Target, UPF0122 protein DD782_04645 from a Bacillota bacterium: MLRENTLQQGAGGAQVETDRIVRLGLLYDFYGSLLTEKQRSVVERYCFDDLSLAEISAEEGNSRQAVHDLLQRVEELLENYEARLALIEKYHANQKTISEILASVKHLIELNPPAEIRSEIERLVQNVRLLQEED

Starting design, an 82-residue minibinder: MDFEEAVRIIEEKLEEYAEENLSEEEAEEARRHLREVLGPGDKEPTRAQKRAVLSGMAYLENPFLPFFLRYLARVAERKRRR

This is the structural model for those sequences.
Amino acid sequence: MLRENTLQQGAGGAQVETDRIVRLGLLYDFYGSLLTEKQRSVVERYCFDDLSLAEISAEEGNSRQAVHDLLQRVEELLENYEARLALIEKYHANQKTISEILASVKHLIELNPPAEIRSEIERLVQNVRLLQEED
Amino acid sequence: MDFEEAVRIIEEKLEEYAEENLSEEEAEEARRHLREVLGPGDKEPTRAQKRAVLSGMAYLENPFLPFFLRYLARVAERKRRR
């Protein structure tokens, strides 16, 4: 995959940590309003800012272990919300369905339909894309 | 593969996805977020940028691209507000 300046620090370990952080950020995007201000601040610094646990602990005045433990508890809390509410899963399923609909519509347009039918297809595309924007 | 080549591959996949799935306005917004987070600079890539590239590369081959785009949007918003 990567050749020289490896962005990969060990295929399984580096990717697993990256997936975890990206997932935590996604969970935060859907459920962050349910967290306390302290929890939100730490998650944002960890997931979206360029801050290590050491940097976060220095800014918060907490130990690195305290920051780590807080992030673990928040991760569990957010995953429990997703287990019960499935907002991320539903978003993914909706996006996949919308993509399949748009692919089918593109196929219909490629059949060179009469102008009246083409106009209806184009209106359908517009309406389907509004569903993507509402998320 | 170096960082800049990986970003170019991600840009290519973004364009493929956008052509079939996004309006022009949505595609431009996604491009903007990608440039803000992963755009070229004179500096070494940050830890966050390397993380985003590794995530992008992993998600290009499965149906999680919308999640990656959503993640990029959040990262870009944070960079602008800091």

The site is mostly helical. It combines nonpolar target residues, including I21, V22, L26, F30, F48 and Y91, with the acidic D29, E44, D49, D50 and E55. The binder meets it mainly through helices 3 and 4. All structures and effects on binding are computed with a model, not measured. Each candidate is made from the parent sequence, the best design so far, and compared with it.

## Candidate 1

What does R70I, in binder helix 4, do to predicted binding?

Result: R70I reduces it. The arginine forms a salt bridge with target D29 and lies against target F30 and Y91. Isoleucine lacks the charge and reach that probably help in this pose, but the candidate cannot be placed reliably, so its contacts are unknown.

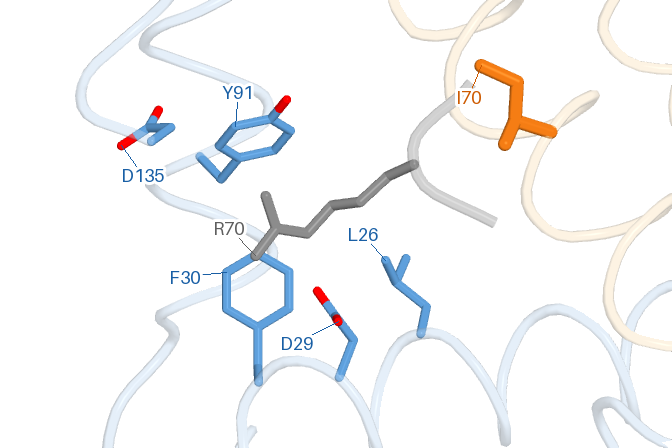
R70I, with the old side chain in gray, the new one in orange, and target D29, F30 and Y91 in blue. In every panel, a dashed line is a polar contact in that particular model; only those that persist from model to model count as bonds in the text.

## Candidate 2

How does L22K + R70W, changing a loop and helix 4, compare with the parent sequence?

Result: The pair comes out behind in the prediction. Binder L22 only grazes target R129 and Q132, while tryptophan cannot reproduce the salt bridge from binder R70 to target D29. No dependable pose emerges, and neither mutation can be blamed alone.

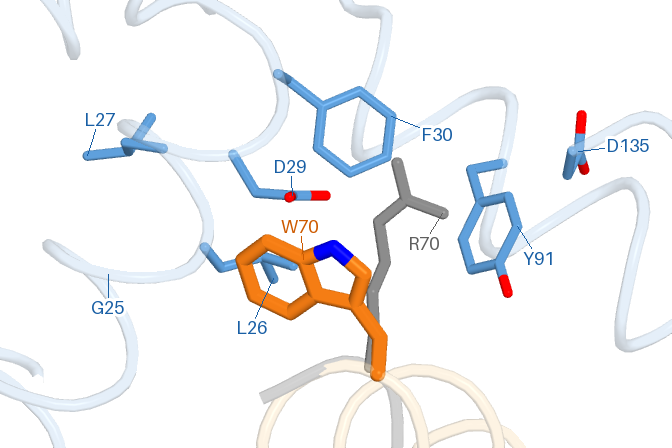
R70W with target L26, D29, F30 and Y91.

## Candidate 3

What happens when R47Y + R51N replaces two arginines in helix 3?

Result: Computed binding goes down. Binder R47 forms salt bridges with target D50 and E55 and a hydrogen bond to the D50 backbone, while binder R51 rests on target T18 and I21. The new pose is uncertain, but losing positive charge beside an acidic patch is a plausible cost.

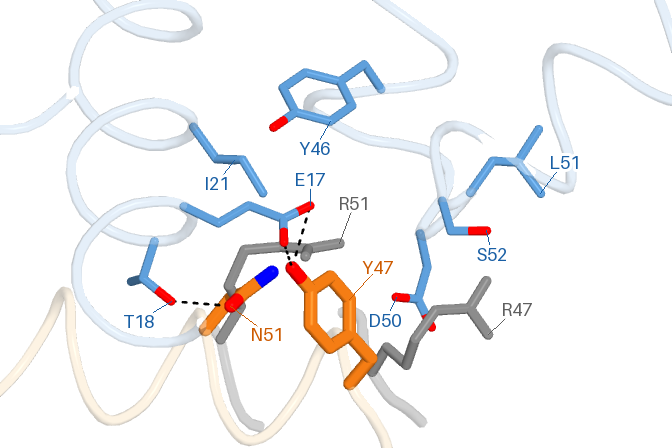
R47Y + R51N with target T18, I21 and D50.

## Candidate 4

Does A48D, in helix 3, help or hurt?

Result: A48D is predicted to bind worse. The alanine sits at the edge of contact with target D50, so an aspartate there may be repelled. There is no reliable pose to confirm this.

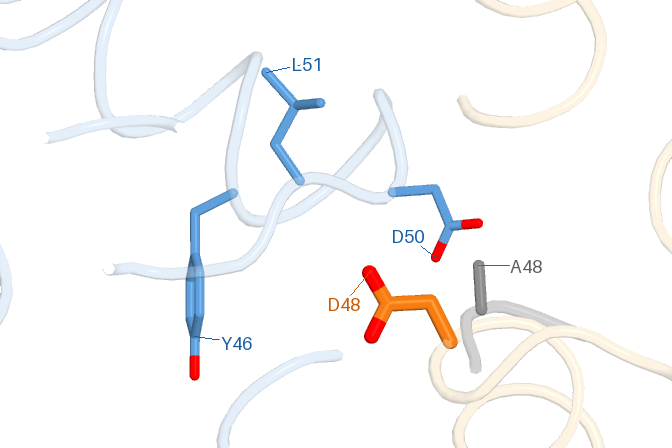
A48D with target Y46, D50 and L51.

## Candidate 5

How does S55V, in helix 3, fare?

Result: Predicted binding is greatly improved, and S55V enters the parent sequence. Both residues contact target V22, but valine offers a compact nonpolar surface that probably suits it better than a hydroxyl does.

The pose also shifts. Binder Y59 and F64 reach target L26, and F64 also meets target I88. Binder N21 loses its hydrogen bonds to target S99 and Q132, and binder E26 moves away from the like charge of target E133.

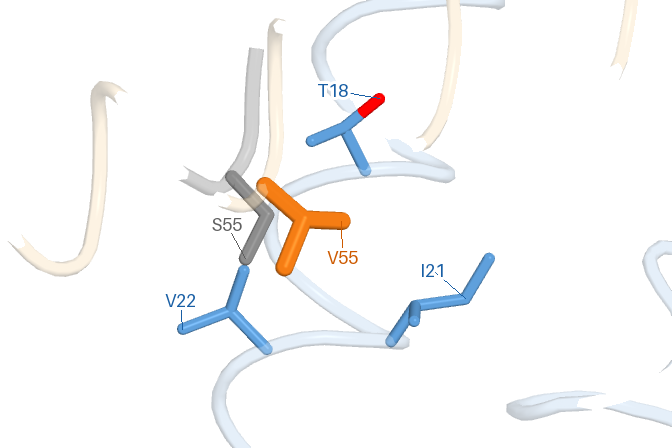
S55V with target T18, I21 and V22.

## Candidate 6

What follows when V55F puts an aromatic ring at the same position?

Result: V55F underperforms in silico. Phenylalanine touches target I21 as well as V22, but binder F64 loses target I88 and binder R78 no longer presses against target E44. Despite some new polar contacts elsewhere, the ring may be too bulky for the helices to sit well.

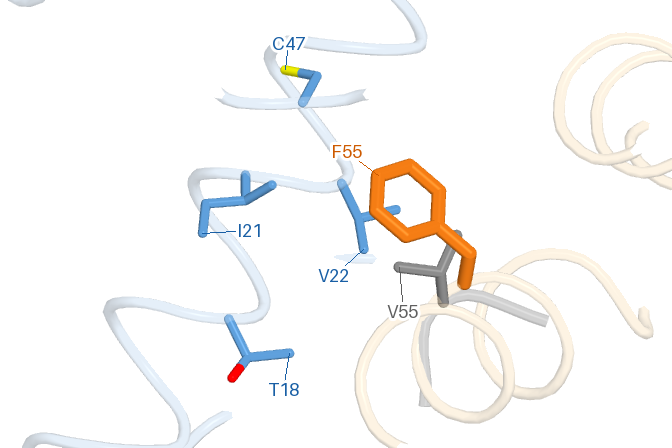
V55F with target T18, I21, V22 and C47.

## Candidate 7

What is the effect of F67I, in helix 4?

Result: F67I lowers computed binding. Isoleucine meets the same target residues as phenylalanine (L26, D29, F30 and Y91), so these contacts do not explain the drop. A flat ring may cover the patch more fully, and binder F64 also loses touch with target I88.

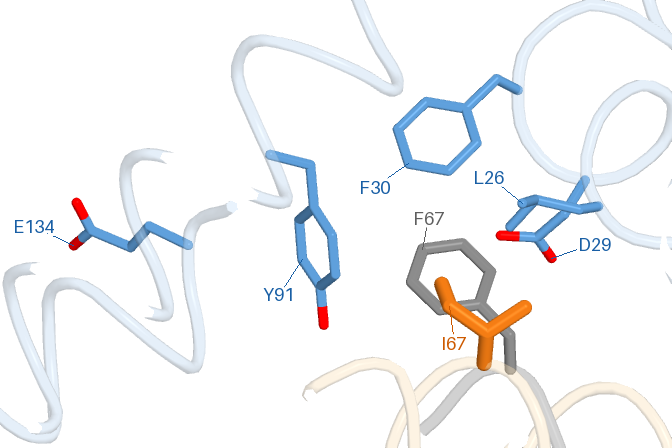
F67I with target L26, D29, F30 and Y91.

## Candidate 8

Where does A48Q, in helix 3, leave the design?

Result: A48Q comes out ahead in the prediction and is carried forward. Glutamine keeps alanine's contact with target D50 and adds a hydrogen bond to the backbone of target F48. Binder R51 also gains hydrogen bonds to target T18 and the backbone of target A14. A longer, uncharged side chain seems to suit this acidic edge.

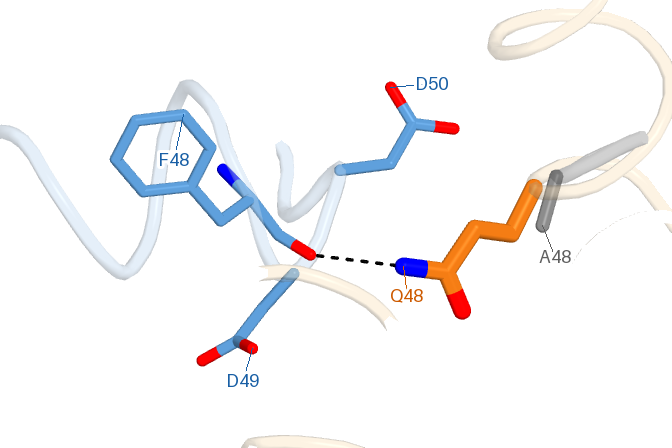
A48Q with target F48, D49 and D50.

## Candidate 9

How does V55F + F67Y, spanning helices 3 and 4, perform?

Result: This candidate is predicted to bind far worse. Binder F55 stays on target V22, but the pose moves, and binder Y67 trades target D29, F30 and Y91 for I88 and H92. Binder R51 loses its new hydrogen bonds. V55F is unfavorable alone in an earlier parent sequence, so the tyrosine's share is unclear.

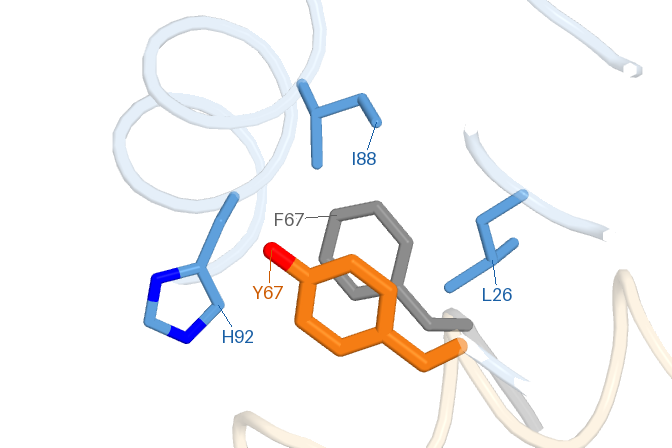
F67Y with target L26, I88 and H92.

## Candidate 10

What does R70S, in helix 4, do?

Result: Predicted binding is essentially unchanged, and R70S is not kept. In this parent sequence, binder R70 only brushes target D29 and D135, and serine makes a hydrogen bond to that D29. The arginine probably matters less here than in the starting pose, although serine is untested there.

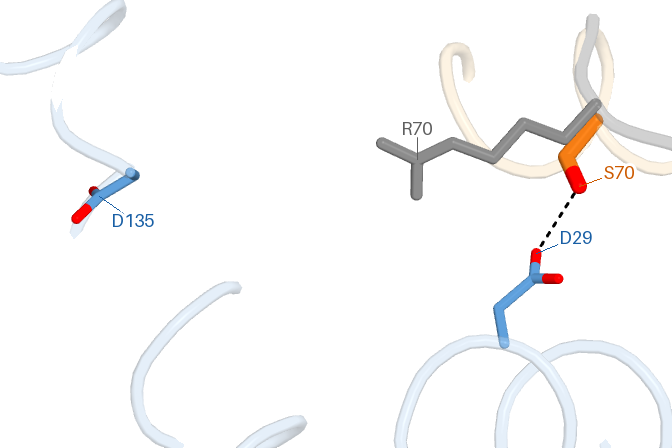
R70S with target D29 and D135.

## Candidate 11

What comes of V75I + R78N, toward the end of helix 4?

Result: The pair reduces predicted binding. Binder R78 lies along target F48 and forms salt bridges with target E44 and D49, whereas asparagine offers only a hydrogen bond to D49. Binder I75 also touches target F48 less than valine does. The lost salt bridges are a likely cost, but either mutation could contribute.

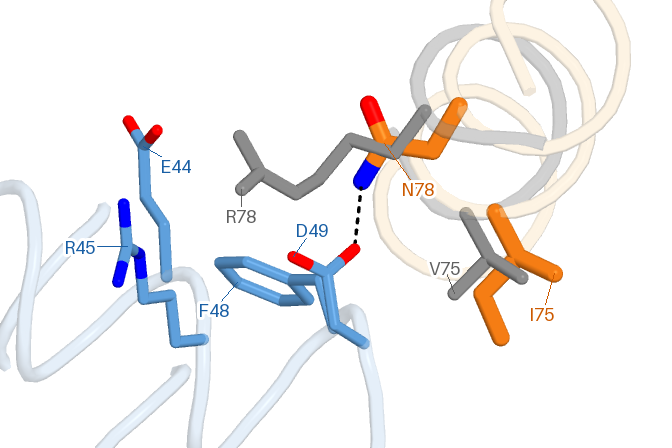
V75I + R78N with target E44, R45, F48 and D49.

## Candidate 12

How does V55L, exchanging one aliphatic residue for another in helix 3, turn out?

Result: With V55L, computed binding goes down sharply. Leucine still contacts target V22, but the binder shifts, and its R51 loses contact with target A14, E17 and T18. Taken with V55F, this suggests that the position needs valine's compact shape as well as its nonpolar character.

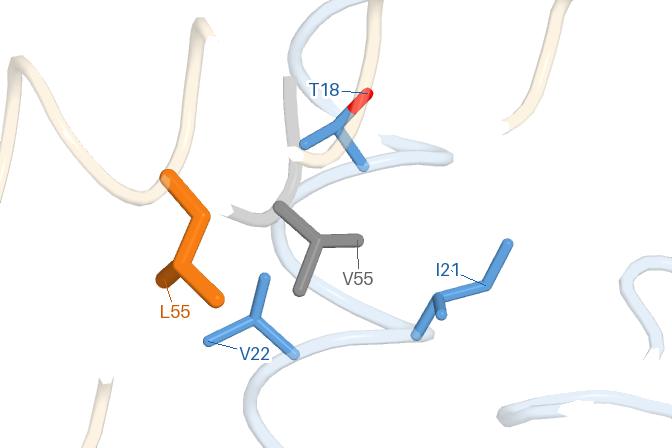
V55L with target T18, I21 and V22.

## Candidate 13

What is predicted for R74S, in helix 4?

Result: R74S falls far behind in the prediction. The arginine lies against target Y28 and F48 and pairs with target D29, while serine keeps only the F48 contact. Binder R51 loses contacts too. Arginine seems suited to spanning aromatic surface while delivering a charge to the nearby acid.

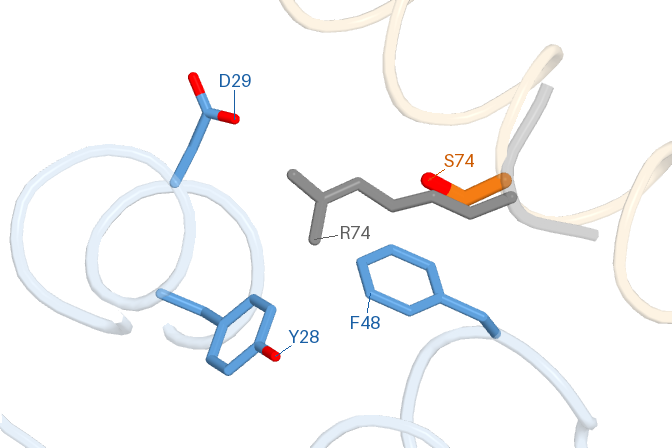
R74S with target Y28, D29 and F48.

## Candidate 14

How does the design respond to V75A, one position along?

Result: V75A underperforms by a wide margin in silico. Valine sits against the ring of target F48, which alanine hardly reaches. Binder R51 also exchanges its contacts with target A14, E17 and T18 for a hydrogen bond to the target Y46 backbone. The lost nonpolar packing may therefore affect how both helices sit.

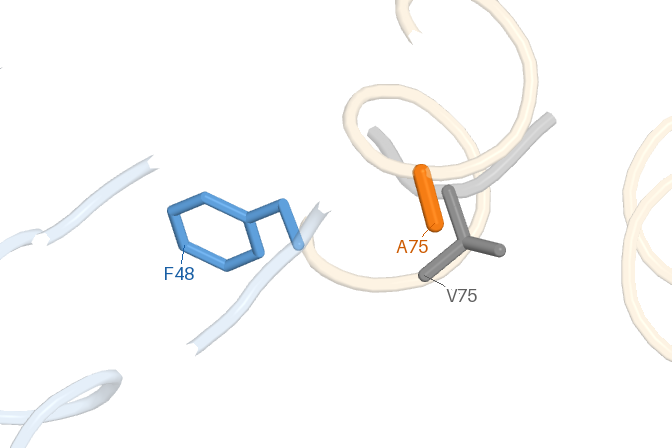
V75A with target F48.

## Candidate 15

What happens with Q48L, in helix 3?

Result: Q48L comes out about level in the prediction, and glutamine stays. Leucine gives up the hydrogen bond to the target F48 backbone and only skims target F48, D49 and D50, while binder R82 gains a salt bridge with target E59. The hydrogen bond thus appears dispensable, or its loss is offset.

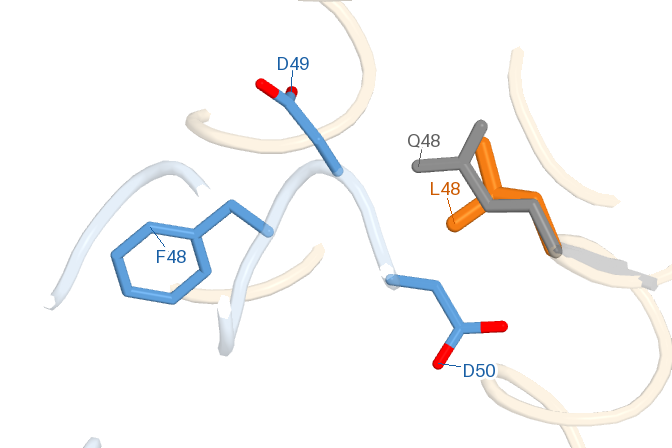
Q48L with target F48, D49 and D50.

## Candidate 16

How does Q48E + F64Q, in helices 3 and 4, compare?

Result: Predicted binding is much reduced. Binder F64 nestles among target L26, I88, Y91 and H92, whereas glutamine there only grazes H92. Binder E48 loses the hydrogen bond to the target F48 backbone and brings negative charge near target D50, and the pose changes. Both lost packing and repulsion are plausible causes.

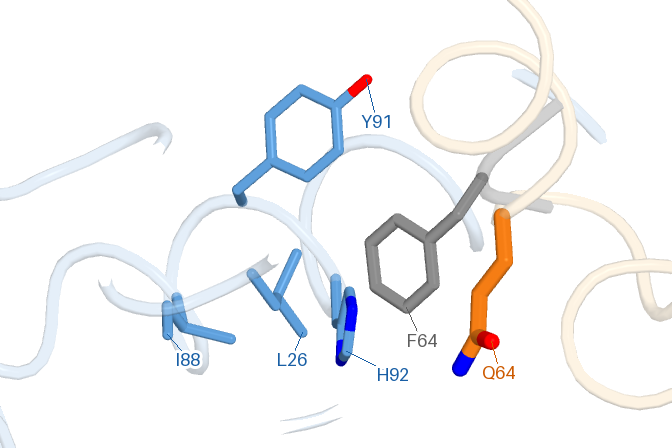
F64Q with target L26, I88, Y91 and H92.

## Candidate 17

What does Y59M + P66K, also in helices 3 and 4, yield?

Result: The pair outperforms the parent sequence in silico, and both mutations are kept. Methionine retains tyrosine's contact with target V22 but not L26. Lysine, like proline, lightly touches target Y91, and it also approaches target D135. A flexible nonpolar residue or added positive charge may help, but the contacts give no clear explanation.

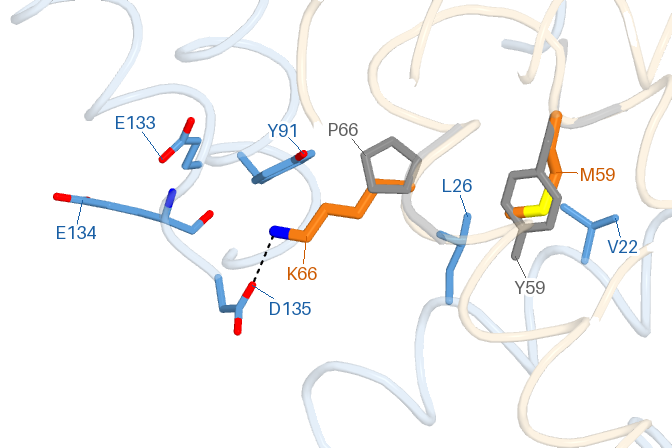
Y59M + P66K with target V22, L26, Y91 and D135.

## Candidate 18

What is the outcome of G56S + M59Y, both in helix 3?

Result: The combination is predicted to bind worse. Binder position 56 makes no lasting target contact with either residue, and position 59 stays on target V22. Binder R51 gains polar contacts, but binder R47 and Q48 lose theirs to target D50 and F48, respectively. This fits a preference for methionine, though G56S could equally be responsible.

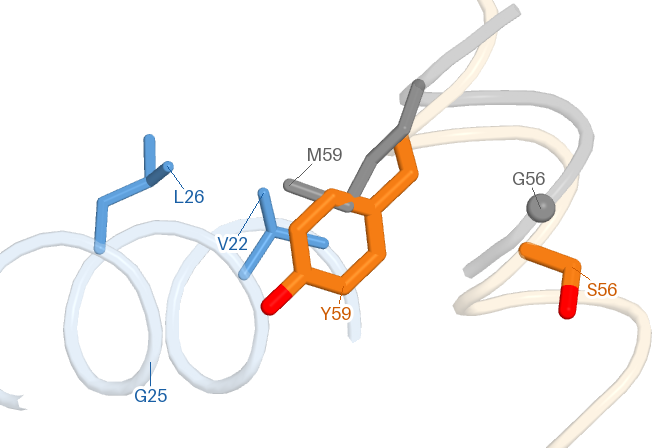
G56S + M59Y with target V22, G25 and L26.

## What the predictions favor

The best design is candidate 17, which carries A48Q + S55V + Y59M + P66K. It has a confidently modelled interface and is predicted to bind far better than the starting design.

Its sequence: MDFEEAVRIIEEKLEEYAEENLSEEEAEEARRHLREVLGPGDKEPTRQQKRAVLVGMAMLENPFLKFFLRYLARVAERKRRR

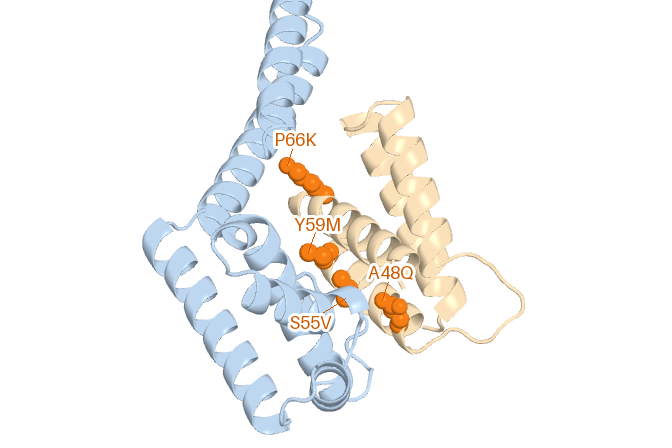
The final complex, with the target in pale blue, the binder in pale orange and the side chains that differ from the start as orange spheres.

The predictions favor a closely fitted nonpolar core. The clearest preference is for valine at binder position 55, against target V22. Binder F67 supplies a ring over target L26, F30 and Y91, and binder V75 joins Y71 against target F48. Binder F64, M59 and K66 also appear favorable, though the evidence comes only from paired mutations.

Around this core, the predictions favor long, positive side chains facing the target's acids. Binder R74, which reaches target D29 across Y28 and F48, has the most direct support. Paired mutations also point to binder R47 and R51 near target D50, and to binder R78 near target E44 and D49. Binder position 48 does best with an uncharged residue such as glutamine or leucine, while position 70 tolerates serine in the later pose.

The changes to avoid, according to the predictions, are serine or bulkier residues such as leucine and phenylalanine at binder position 55, negative charge at 48, loss of the rings at 64 and 67, alanine at 75, and removal of the arginines that hold salt bridges to the target.